The target is a bacterial TRCF domain-containing protein, possibly just one domain of it.

Target sequence: VQRDKSECLINLRVDAYIPETYIADGPGRIEAYKRIAAIQTPEDAADVLDELIDRYGDPPPSVSDLVNVSLARVQA

Starting antibody Fv, numbered sequentially along each chain: VH: EVQLVESGGGLVQPDGSLRLSCAVSGYSIDSVNFFNWIRQTPGKGLEWVASVFLRNYPHYNPSVKGRITISRDGSKNTFYLQMNSLRAEDTAVYYCAKGGGPYVRDRLGVWGQGTLVTVSS VL: DIQLTQSPSSLSASVGDRVTITCRASKSLYHRGRNYLNWYQQKPGRAPKLLIYAASNLQSGVPSRFSGSGSGTDFTLTISSLQPEDFATYYCQQDVSFSLTFGQGTKVEIK

Folding the sequences together gives this model.
Amino acid sequence: VQRDKSECLINLRVDAYIPETYIADGPGRIEAYKRIAAIQTPEDAADVLDELIDRYGDPPPSVSDLVNVSLARVQA
Amino acid sequence: EVQLVESGGGLVQPDGSLRLSCAVSGYSIDSVNFFNWIRQTPGKGLEWVASVFLRNYPHYNPSVKGRITISRDGSKNTFYLQMNSLRAEDTAVYYCAKGGGPYVRDRLGVWGQGTLVTVSS
Amino acid sequence: DIQLTQSPSSLSASVGDRVTITCRASKSLYHRGRNYLNWYQQKPGRAPKLLIYAASNLQSGVPSRFSGSGSGTDFTLTISSLQPEDFATYYCQQDVSFSLTFGQGTKVEIK
């Protein structure tokens, strides 16, 4: 069920993705994609970004773009 | 290097209007996660004025709501603060600040140098 | 609104002294494993500069003599060995919600 959202986000934009240099662990990257796909509110988006920063450090622009795209789809 | 430069400050009469600009270099404003206007006076210190989270989620201090609007122009890589119905208490140095990248919600990690707005007749 | 009260409002200290500034919040700043309290340094005529984020994380480029601690409603900024360039005003700030607030500031003067 969640696979469809995660795969959709992965295929949406070349510049909106989680690079291996940010999250090297494959399972960790998949979990992060799932967390981003589950965003429903601006508060959810802020929480996800804060948790990523705490675990992996400063996200690159491609990760911020991914969060922005995920939230925009739900709010549209 | 990311830089923020405010402009548009100056002397304005009460009930007047003014638009402040925050030009961003070294970073696309389309990727800014949190953009903020903060003002400072000797009497009230640092006071949050307005923010926009991601692209479309603005928040305003109740003390300025209805008189102030935050906006952006991606083609100029610039944020704006439109201020209407200005009052003496709006006199302050206005800073823009961003929390993009690692500074979600707004650790105000990158600041401009400020622009002075003076409201007096 | 979440009010932040800093103590002291001002202090004088000598180079080499350990300086401690406190910030007390009217509500808990803890949310989902993170304390949403940041510290800034401001020198006259300049914009504030971020020192500490999320209560205890040192911002890149900030000297290691600066540290932050605390949780919930009570937070502390410590300068372990005060230097002449640390003359400034220090502010705490909360971002647990989208409505940001700042402490009133603590002015640190070098004797």

Every structure and outcome here is a computed prediction, not a laboratory measurement.

Heavy-chain serine 31 to aspartate, with light-chain arginine 34 to proline, is predicted to hurt binding, so the starting Fv remains the working design. Ser31 only grazes target Pro61, and aspartate makes no lasting contact. Arg34 forms a salt bridge with target Asp54 that proline cannot replace, a plausible source of the loss.

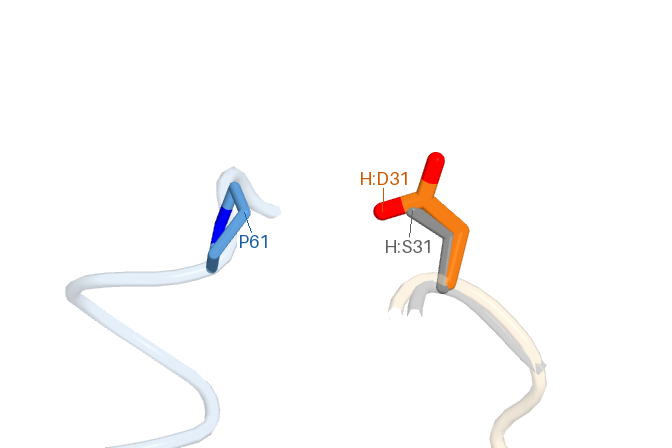
Heavy-chain serine 31 to aspartate near target Pro61, with the old side chain gray, the new one orange and the target blue. Only one of the repeated predictions is pictured each time, with dashes for its possible hydrogen bonds; the text counts only contacts that most of the models share.

The prediction for heavy-chain tyrosine 27 to arginine, with heavy-chain aspartate 30 to glycine, reads as a probably neutral change. Neither CDR-H1 position holds a contact with the target before or after, which may be why such different chemistry is tolerated. The working design stays.

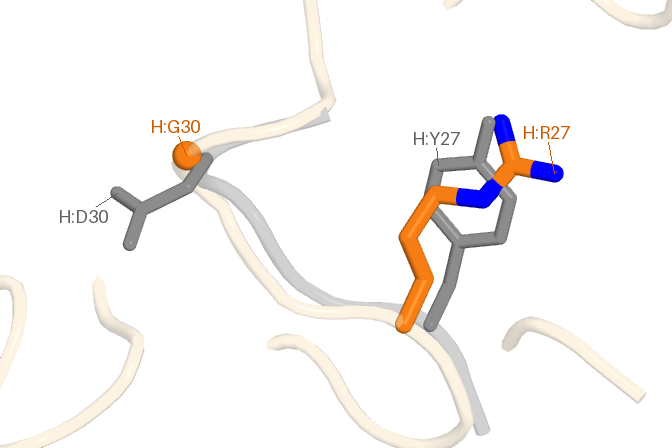
Heavy-chain tyrosine 27 to arginine and aspartate 30 to glycine, with no target residue close enough to draw.

With heavy-chain isoleucine 29 to valine and valine 32 to tyrosine, predicted affinity rises, and this variant becomes the working design. Position 29 stays off the target. Val32 has no steady contact either, but the longer Tyr32 lies against target Leu49, Ile53, Pro59 and Ser64 and hydrogen-bonds to Asp58. A ring that covers nonpolar surface and ends in a hydroxyl suits this patch and likely explains the gain. Heavy-chain Arg55 also gains a backbone hydrogen bond with target Asn68.

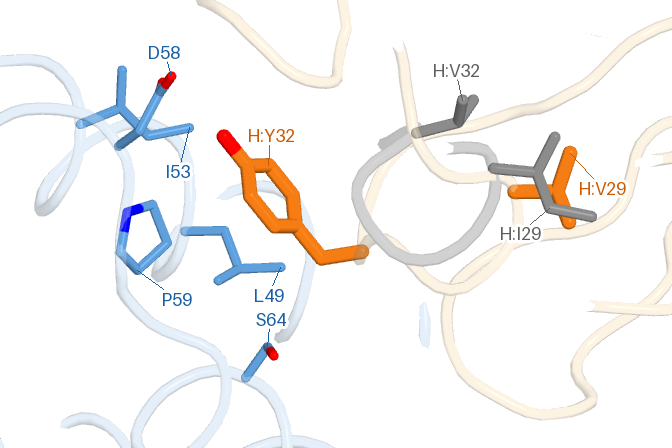
Heavy-chain valine 32 to tyrosine and isoleucine 29 to valine, with target Leu49, Ile53, Asp58, Pro59 and Ser64.

Heavy-chain leucine 54 to arginine, with light-chain arginine 32 to lysine, produces much weaker predicted binding and is dropped. The model no longer places the antibody with confidence. Leu54 rests on target Val67 and Asn68, where a long, charged side chain may fit poorly. Light-chain Arg32 pairs with target Glu51; lysine keeps the charge but has less reach. Either mutation could be responsible.

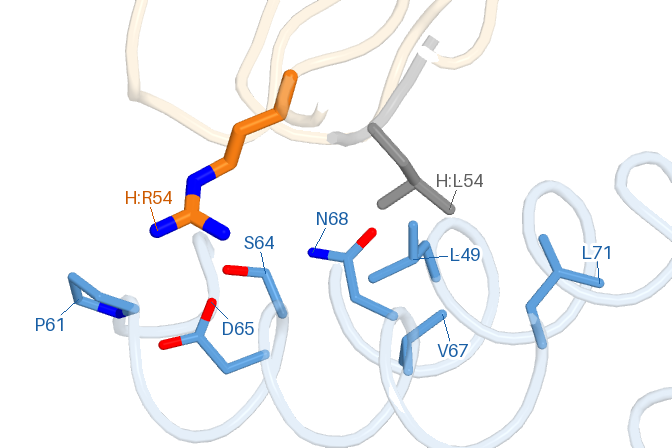
Heavy-chain leucine 54 to arginine, overlaid on the earlier pose near target Asp65, Val67, Asn68 and Leu71.

Heavy-chain tyrosine 32 to methionine, with heavy-chain arginine 105 to lysine: a much worse predicted binder, not kept. Methionine retains none of the tyrosine's contacts. Arg105 of CDR-H3 touches target Ala46, forms a salt bridge with Asp47 and makes a backbone hydrogen bond with Asp50, whereas lysine only brushes Asp50. Heavy-chain Arg55 also loses its bonds to target Asp65 and Asn68. Hydrophobicity at 32 and positive charge at 105 do not seem to be enough.

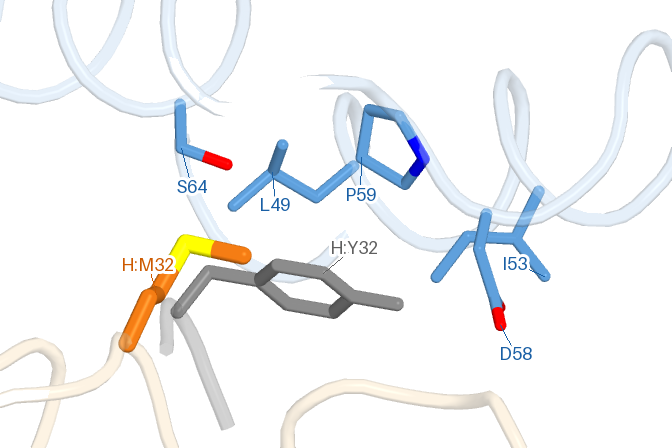
Heavy-chain tyrosine 32 to methionine, with target Leu49, Ile53, Asp58, Pro59 and Ser64.

Heavy-chain tyrosine 103 to phenylalanine, with light-chain phenylalanine 98 to proline, is predicted to hurt binding badly and is set aside. Phe103 still covers target Asp50, Ile53 and Asp54 but lacks the hydroxyl that bonds to Asp54. Pro98 keeps target Pro42 and Glu43 but misses Ala46. Heavy-chain Tyr32 also loses its bond to target Asp58, so the damage may be spread across the interface.

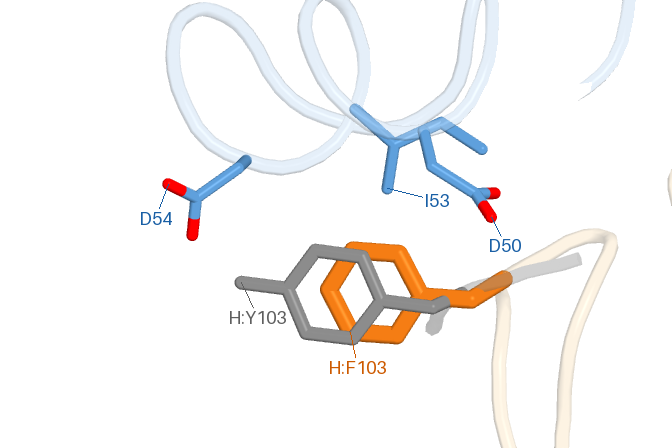
Heavy-chain tyrosine 103 to phenylalanine, with target Asp50, Ile53 and Asp54.

Heavy-chain phenylalanine 53 to isoleucine, with light-chain tyrosine 36 to leucine, is probably neutral for predicted binding, and the working design is unchanged. Phe53 spans target Pro42, Ala45, Ala46 and Leu49, while isoleucine reaches only Pro42. Leu36 gives up a marginal contact with target Asp50. A new backbone hydrogen bond between light-chain Phe98 and target Glu43 may compensate, but the contacts do not fully explain the tolerance.

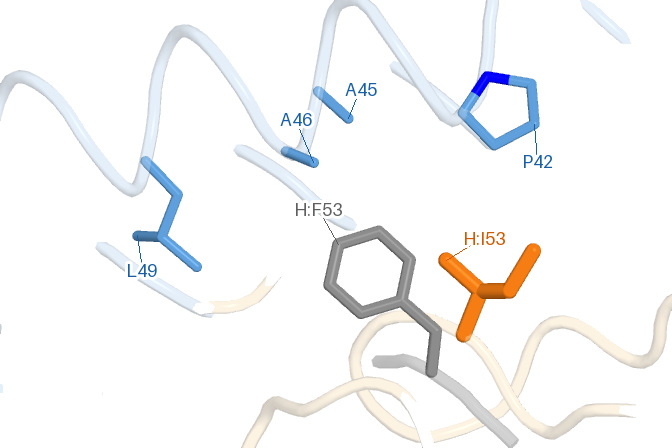
Heavy-chain phenylalanine 53 to isoleucine, with target Pro42, Ala45, Ala46 and Leu49.

With heavy-chain tyrosine 32 to glutamine and leucine 54 to alanine, predicted affinity falls steeply, and the variant is discarded. No reliable pose emerges. Glutamine can hydrogen-bond but has no ring to lay over target Leu49, Ile53 and Pro59, and alanine is probably too short to cover target Val67.

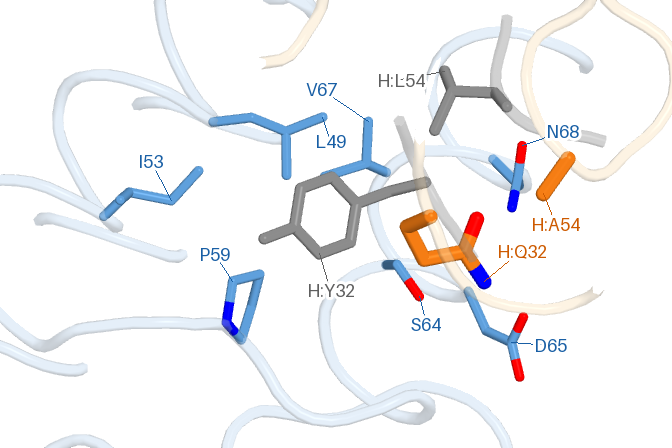
Heavy-chain tyrosine 32 to glutamine and leucine 54 to alanine, overlaid on the earlier pose near target Leu49, Ile53, Pro59, Val67 and Asn68.

Heavy-chain tyrosine 103 to aspartate, with light-chain arginine 32 to asparagine, gives far weaker modelled binding and is not adopted. The pose is uncertain, but electrostatics offers an explanation. Asp103 would put a negative charge beside target Asp50 and Asp54. Asn32 cannot form the salt bridge to target Glu51, although it removes a positive charge near target Arg35.

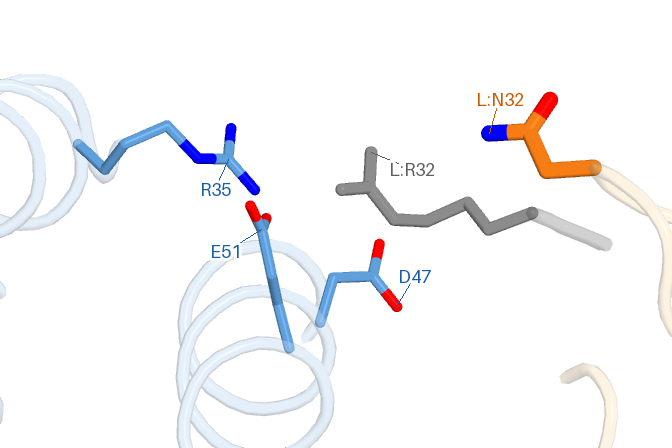
Light-chain arginine 32 to asparagine, overlaid on the earlier pose near target Arg35, Asp47 and Glu51.

Heavy-chain tyrosine 103 to phenylalanine, with light-chain tyrosine 36 to phenylalanine: a far worse predicted binder, also dropped. Two hydroxyls disappear from beside target Asp50 and Asp54, and the placement becomes unreliable. Since position 36 accepted leucine earlier, suspicion falls on Phe103, though it is never tested alone.

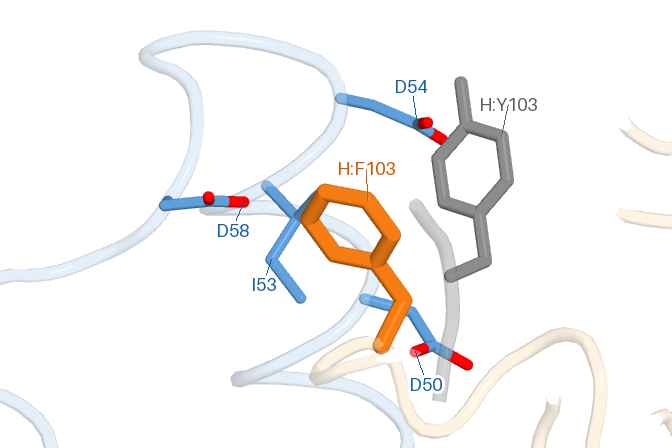
Heavy-chain tyrosine 103 to phenylalanine, with target Asp50, Ile53, Asp54 and Asp58.

Heavy-chain tyrosine 32 to proline and arginine 105 to proline together are expected to hurt binding severely and are not carried forward. The model finds no trustworthy pose. The ring that covers target Ile53 and the charge that meets target Asp47 are both gone, and proline, which restricts the backbone and lacks an amide hydrogen, may distort both loops.

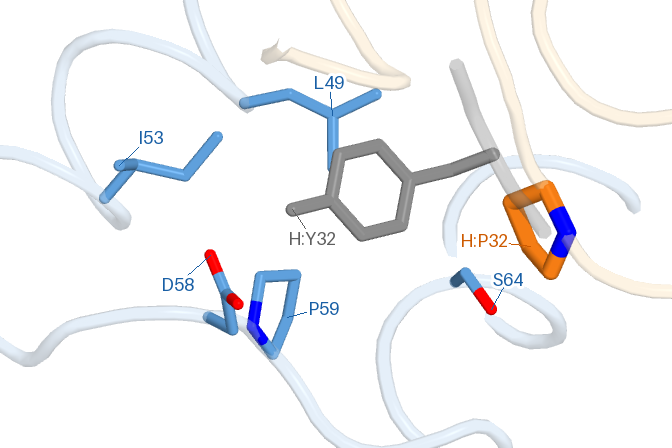
Heavy-chain tyrosine 32 to proline, overlaid on the earlier pose near target Leu49, Ile53, Asp58, Pro59 and Ser64.

The prediction for heavy-chain valine 104 to alanine, with light-chain phenylalanine 98 to tyrosine, is probably a much worse binder, so the working design stands. The pose is again uncertain. Val104 sits on target Ala46 and Leu49, which alanine would cover less well. Phe98 lies against target Pro42, Glu43 and Ala46, where there may be little room for a hydroxyl.

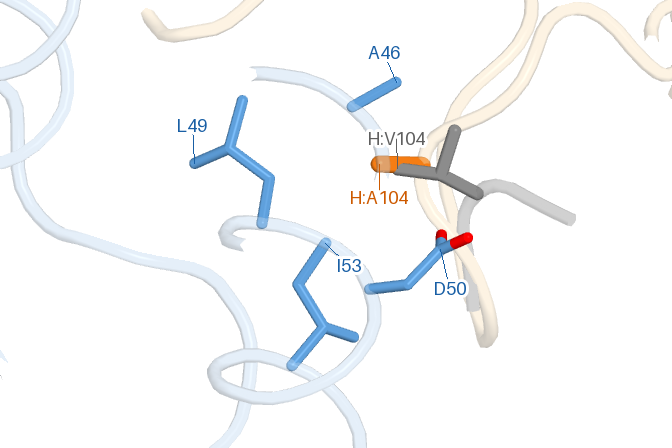
Heavy-chain valine 104 to alanine, with target Ala46, Leu49, Asp50 and Ile53.

With heavy-chain tyrosine 57 to arginine and light-chain phenylalanine 98 to tyrosine, computed affinity falls sharply, and the variant is set aside. The antibody docks differently. Tyr57 touches target Leu71 and bonds to the backbone of Ala72, whereas Arg57 forms salt bridges with target Asp50 and Asp54. Tyr98 moves to target Asp58 and Pro59. The acidic patch may draw the arginine away, but the new salt bridges evidently do not make up for the original fit.

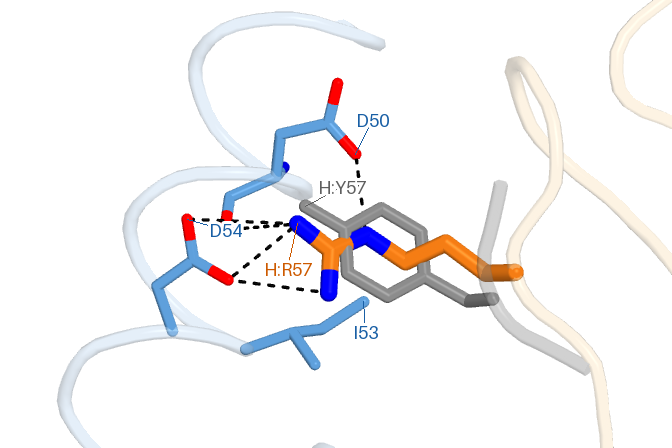
Heavy-chain tyrosine 57 to arginine, with the old binder overlaid on the new pose near target Asp50, Ile53 and Asp54.

Heavy-chain tyrosine 103 to serine, with light-chain arginine 32 to valine, yields much weaker predicted binding and is not kept. No dependable pose remains. Serine's hydroxyl is probably too close to the backbone to reach target Asp54, and valine offers no charge to target Glu51. Every replacement of light-chain Arg32 accompanies a large loss, though always with a second mutation.

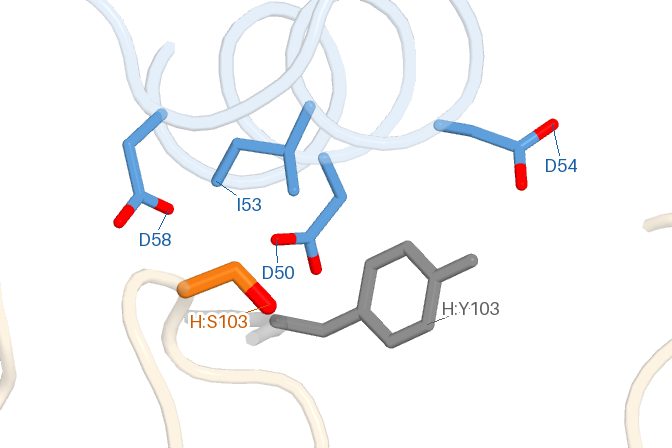
Heavy-chain tyrosine 103 to serine, overlaid on the earlier pose near target Asp50, Ile53, Asp54 and Asp58.

Heavy-chain tyrosine 57 to glutamine and tyrosine 103 to asparagine: no real change in predicted binding, and the working design stays. Gln57 still touches target Leu71 and hydrogen-bonds to Asn68, as do heavy-chain Asn56 and the Leu54 backbone. Asn103 contacts only target Asp50. Neither the ring at 103 nor its bond to target Asp54 is therefore indispensable, at least with these new CDR-H2 bonds, which may offset the loss.

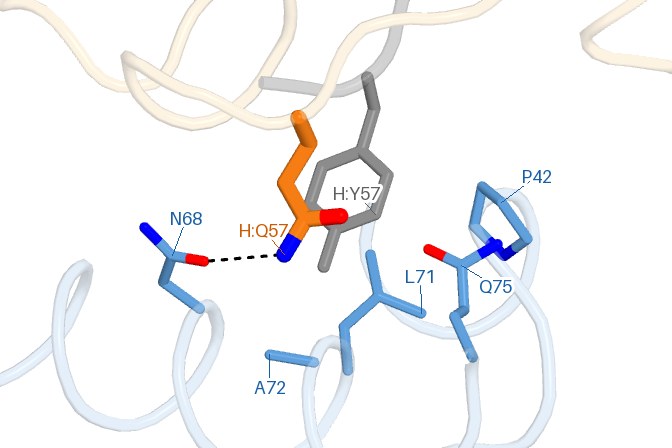
Heavy-chain tyrosine 57 to glutamine, with target Pro42, Asn68, Leu71, Ala72 and Gln75.

Heavy-chain proline 58 to glutamate, with heavy-chain arginine 107 to tyrosine, is predicted to help binding, and the variant becomes the working design. Neither position has a steady target contact before or after, so the cause is unclear. CDR-H2 may settle differently without the proline: heavy-chain Phe53 now reaches target Leu71, Arg55 rests on target Asp65, and Asn56 gains a backbone hydrogen bond with target Asn68.

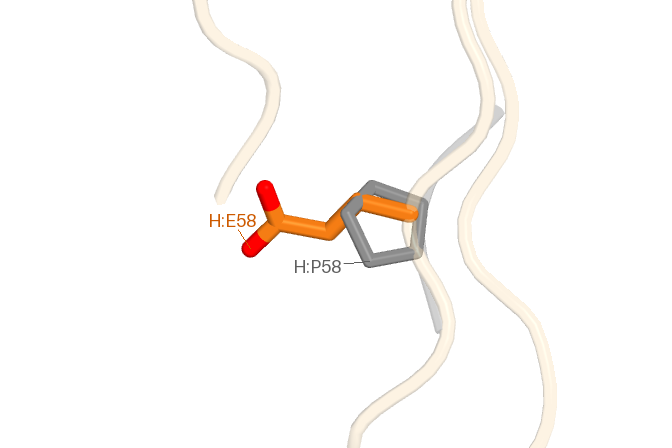
Heavy-chain proline 58 to glutamate, with no target residue close enough to draw.

Heavy-chain histidine 59 to leucine, with light-chain serine 99 to proline, is modelled as probably a better binder, and both mutations are kept. His59 makes no steady contact, whereas leucine sits against target Pro42, a good match of nonpolar surfaces. Position 99 stays off the target, though proline might stiffen CDR-L3. The gain comes even as heavy-chain Asn56 loses contact with target Asn68, and cannot be assigned to either mutation alone.

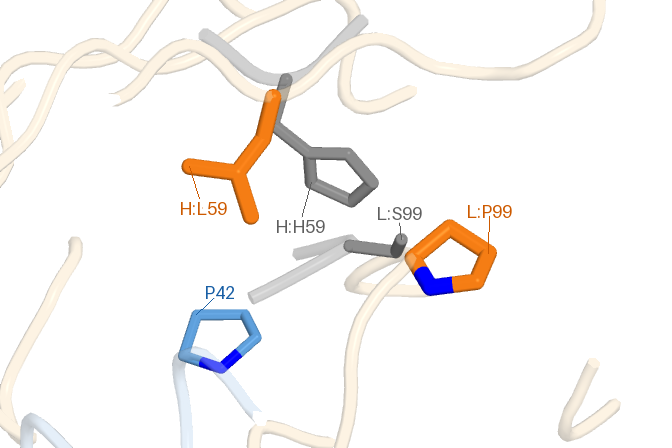
Heavy-chain histidine 59 to leucine and light-chain serine 99 to proline, with target Pro42.

This working design is the best overall, with a confidently modelled interface and far better predicted binding than the start. It carries heavy-chain Val29, Tyr32, Glu58, Leu59 and Tyr107, and light-chain Pro99.

Final sequence: VH: EVQLVESGGGLVQPDGSLRLSCAVSGYSVDSYNFFNWIRQTPGKGLEWVASVFLRNYELYNPSVKGRITISRDGSKNTFYLQMNSLRAEDTAVYYCAKGGGPYVRDYLGVWGQGTLVTVSS VL: DIQLTQSPSSLSASVGDRVTITCRASKSLYHRGRNYLNWYQQKPGRAPKLLIYAASNLQSGVPSRFSGSGSGTDFTLTISSLQPEDFATYYCQQDVSFPLTFGQGTKVEIK

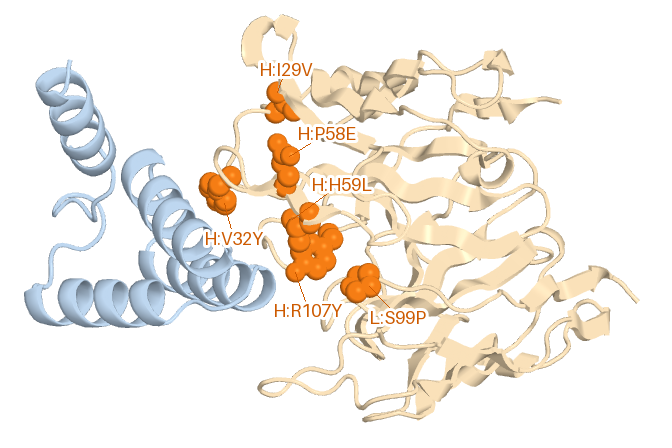
The final complex, with the target pale blue, the binder pale orange and side chains that differ from the start as orange spheres.

The predictions favor covering the target's exposed nonpolar surface while pairing with the acidic residues beside it. Tyrosine at heavy-chain 32 does both, covering target Ile53 and Pro59 and bonding to Asp58. Nonpolar side chains suit heavy-chain 53 and 59 at target Pro42, heavy-chain 54 at target Val67, and heavy-chain 104 at target Ala46 and Leu49. Arginine is favored at heavy-chain 105, heavy-chain 55 and light-chain 32, facing target Asp47, Asp65 and Glu51 respectively. Phenylalanine is preferred at light-chain 98, against target Glu43. Heavy-chain 57 and 103 take tyrosines or, together, glutamine and asparagine.

The predictions disfavor removing the ring at heavy-chain 32, replacing the tested interface arginines even with lysine, placing aspartate or phenylalanine at heavy-chain 103, putting arginine at heavy-chain 54 or 57, shrinking heavy-chain 54 or 104 to alanine, and introducing proline at contacting positions. Because every variant carries two mutations, these preferences for individual positions remain inferences.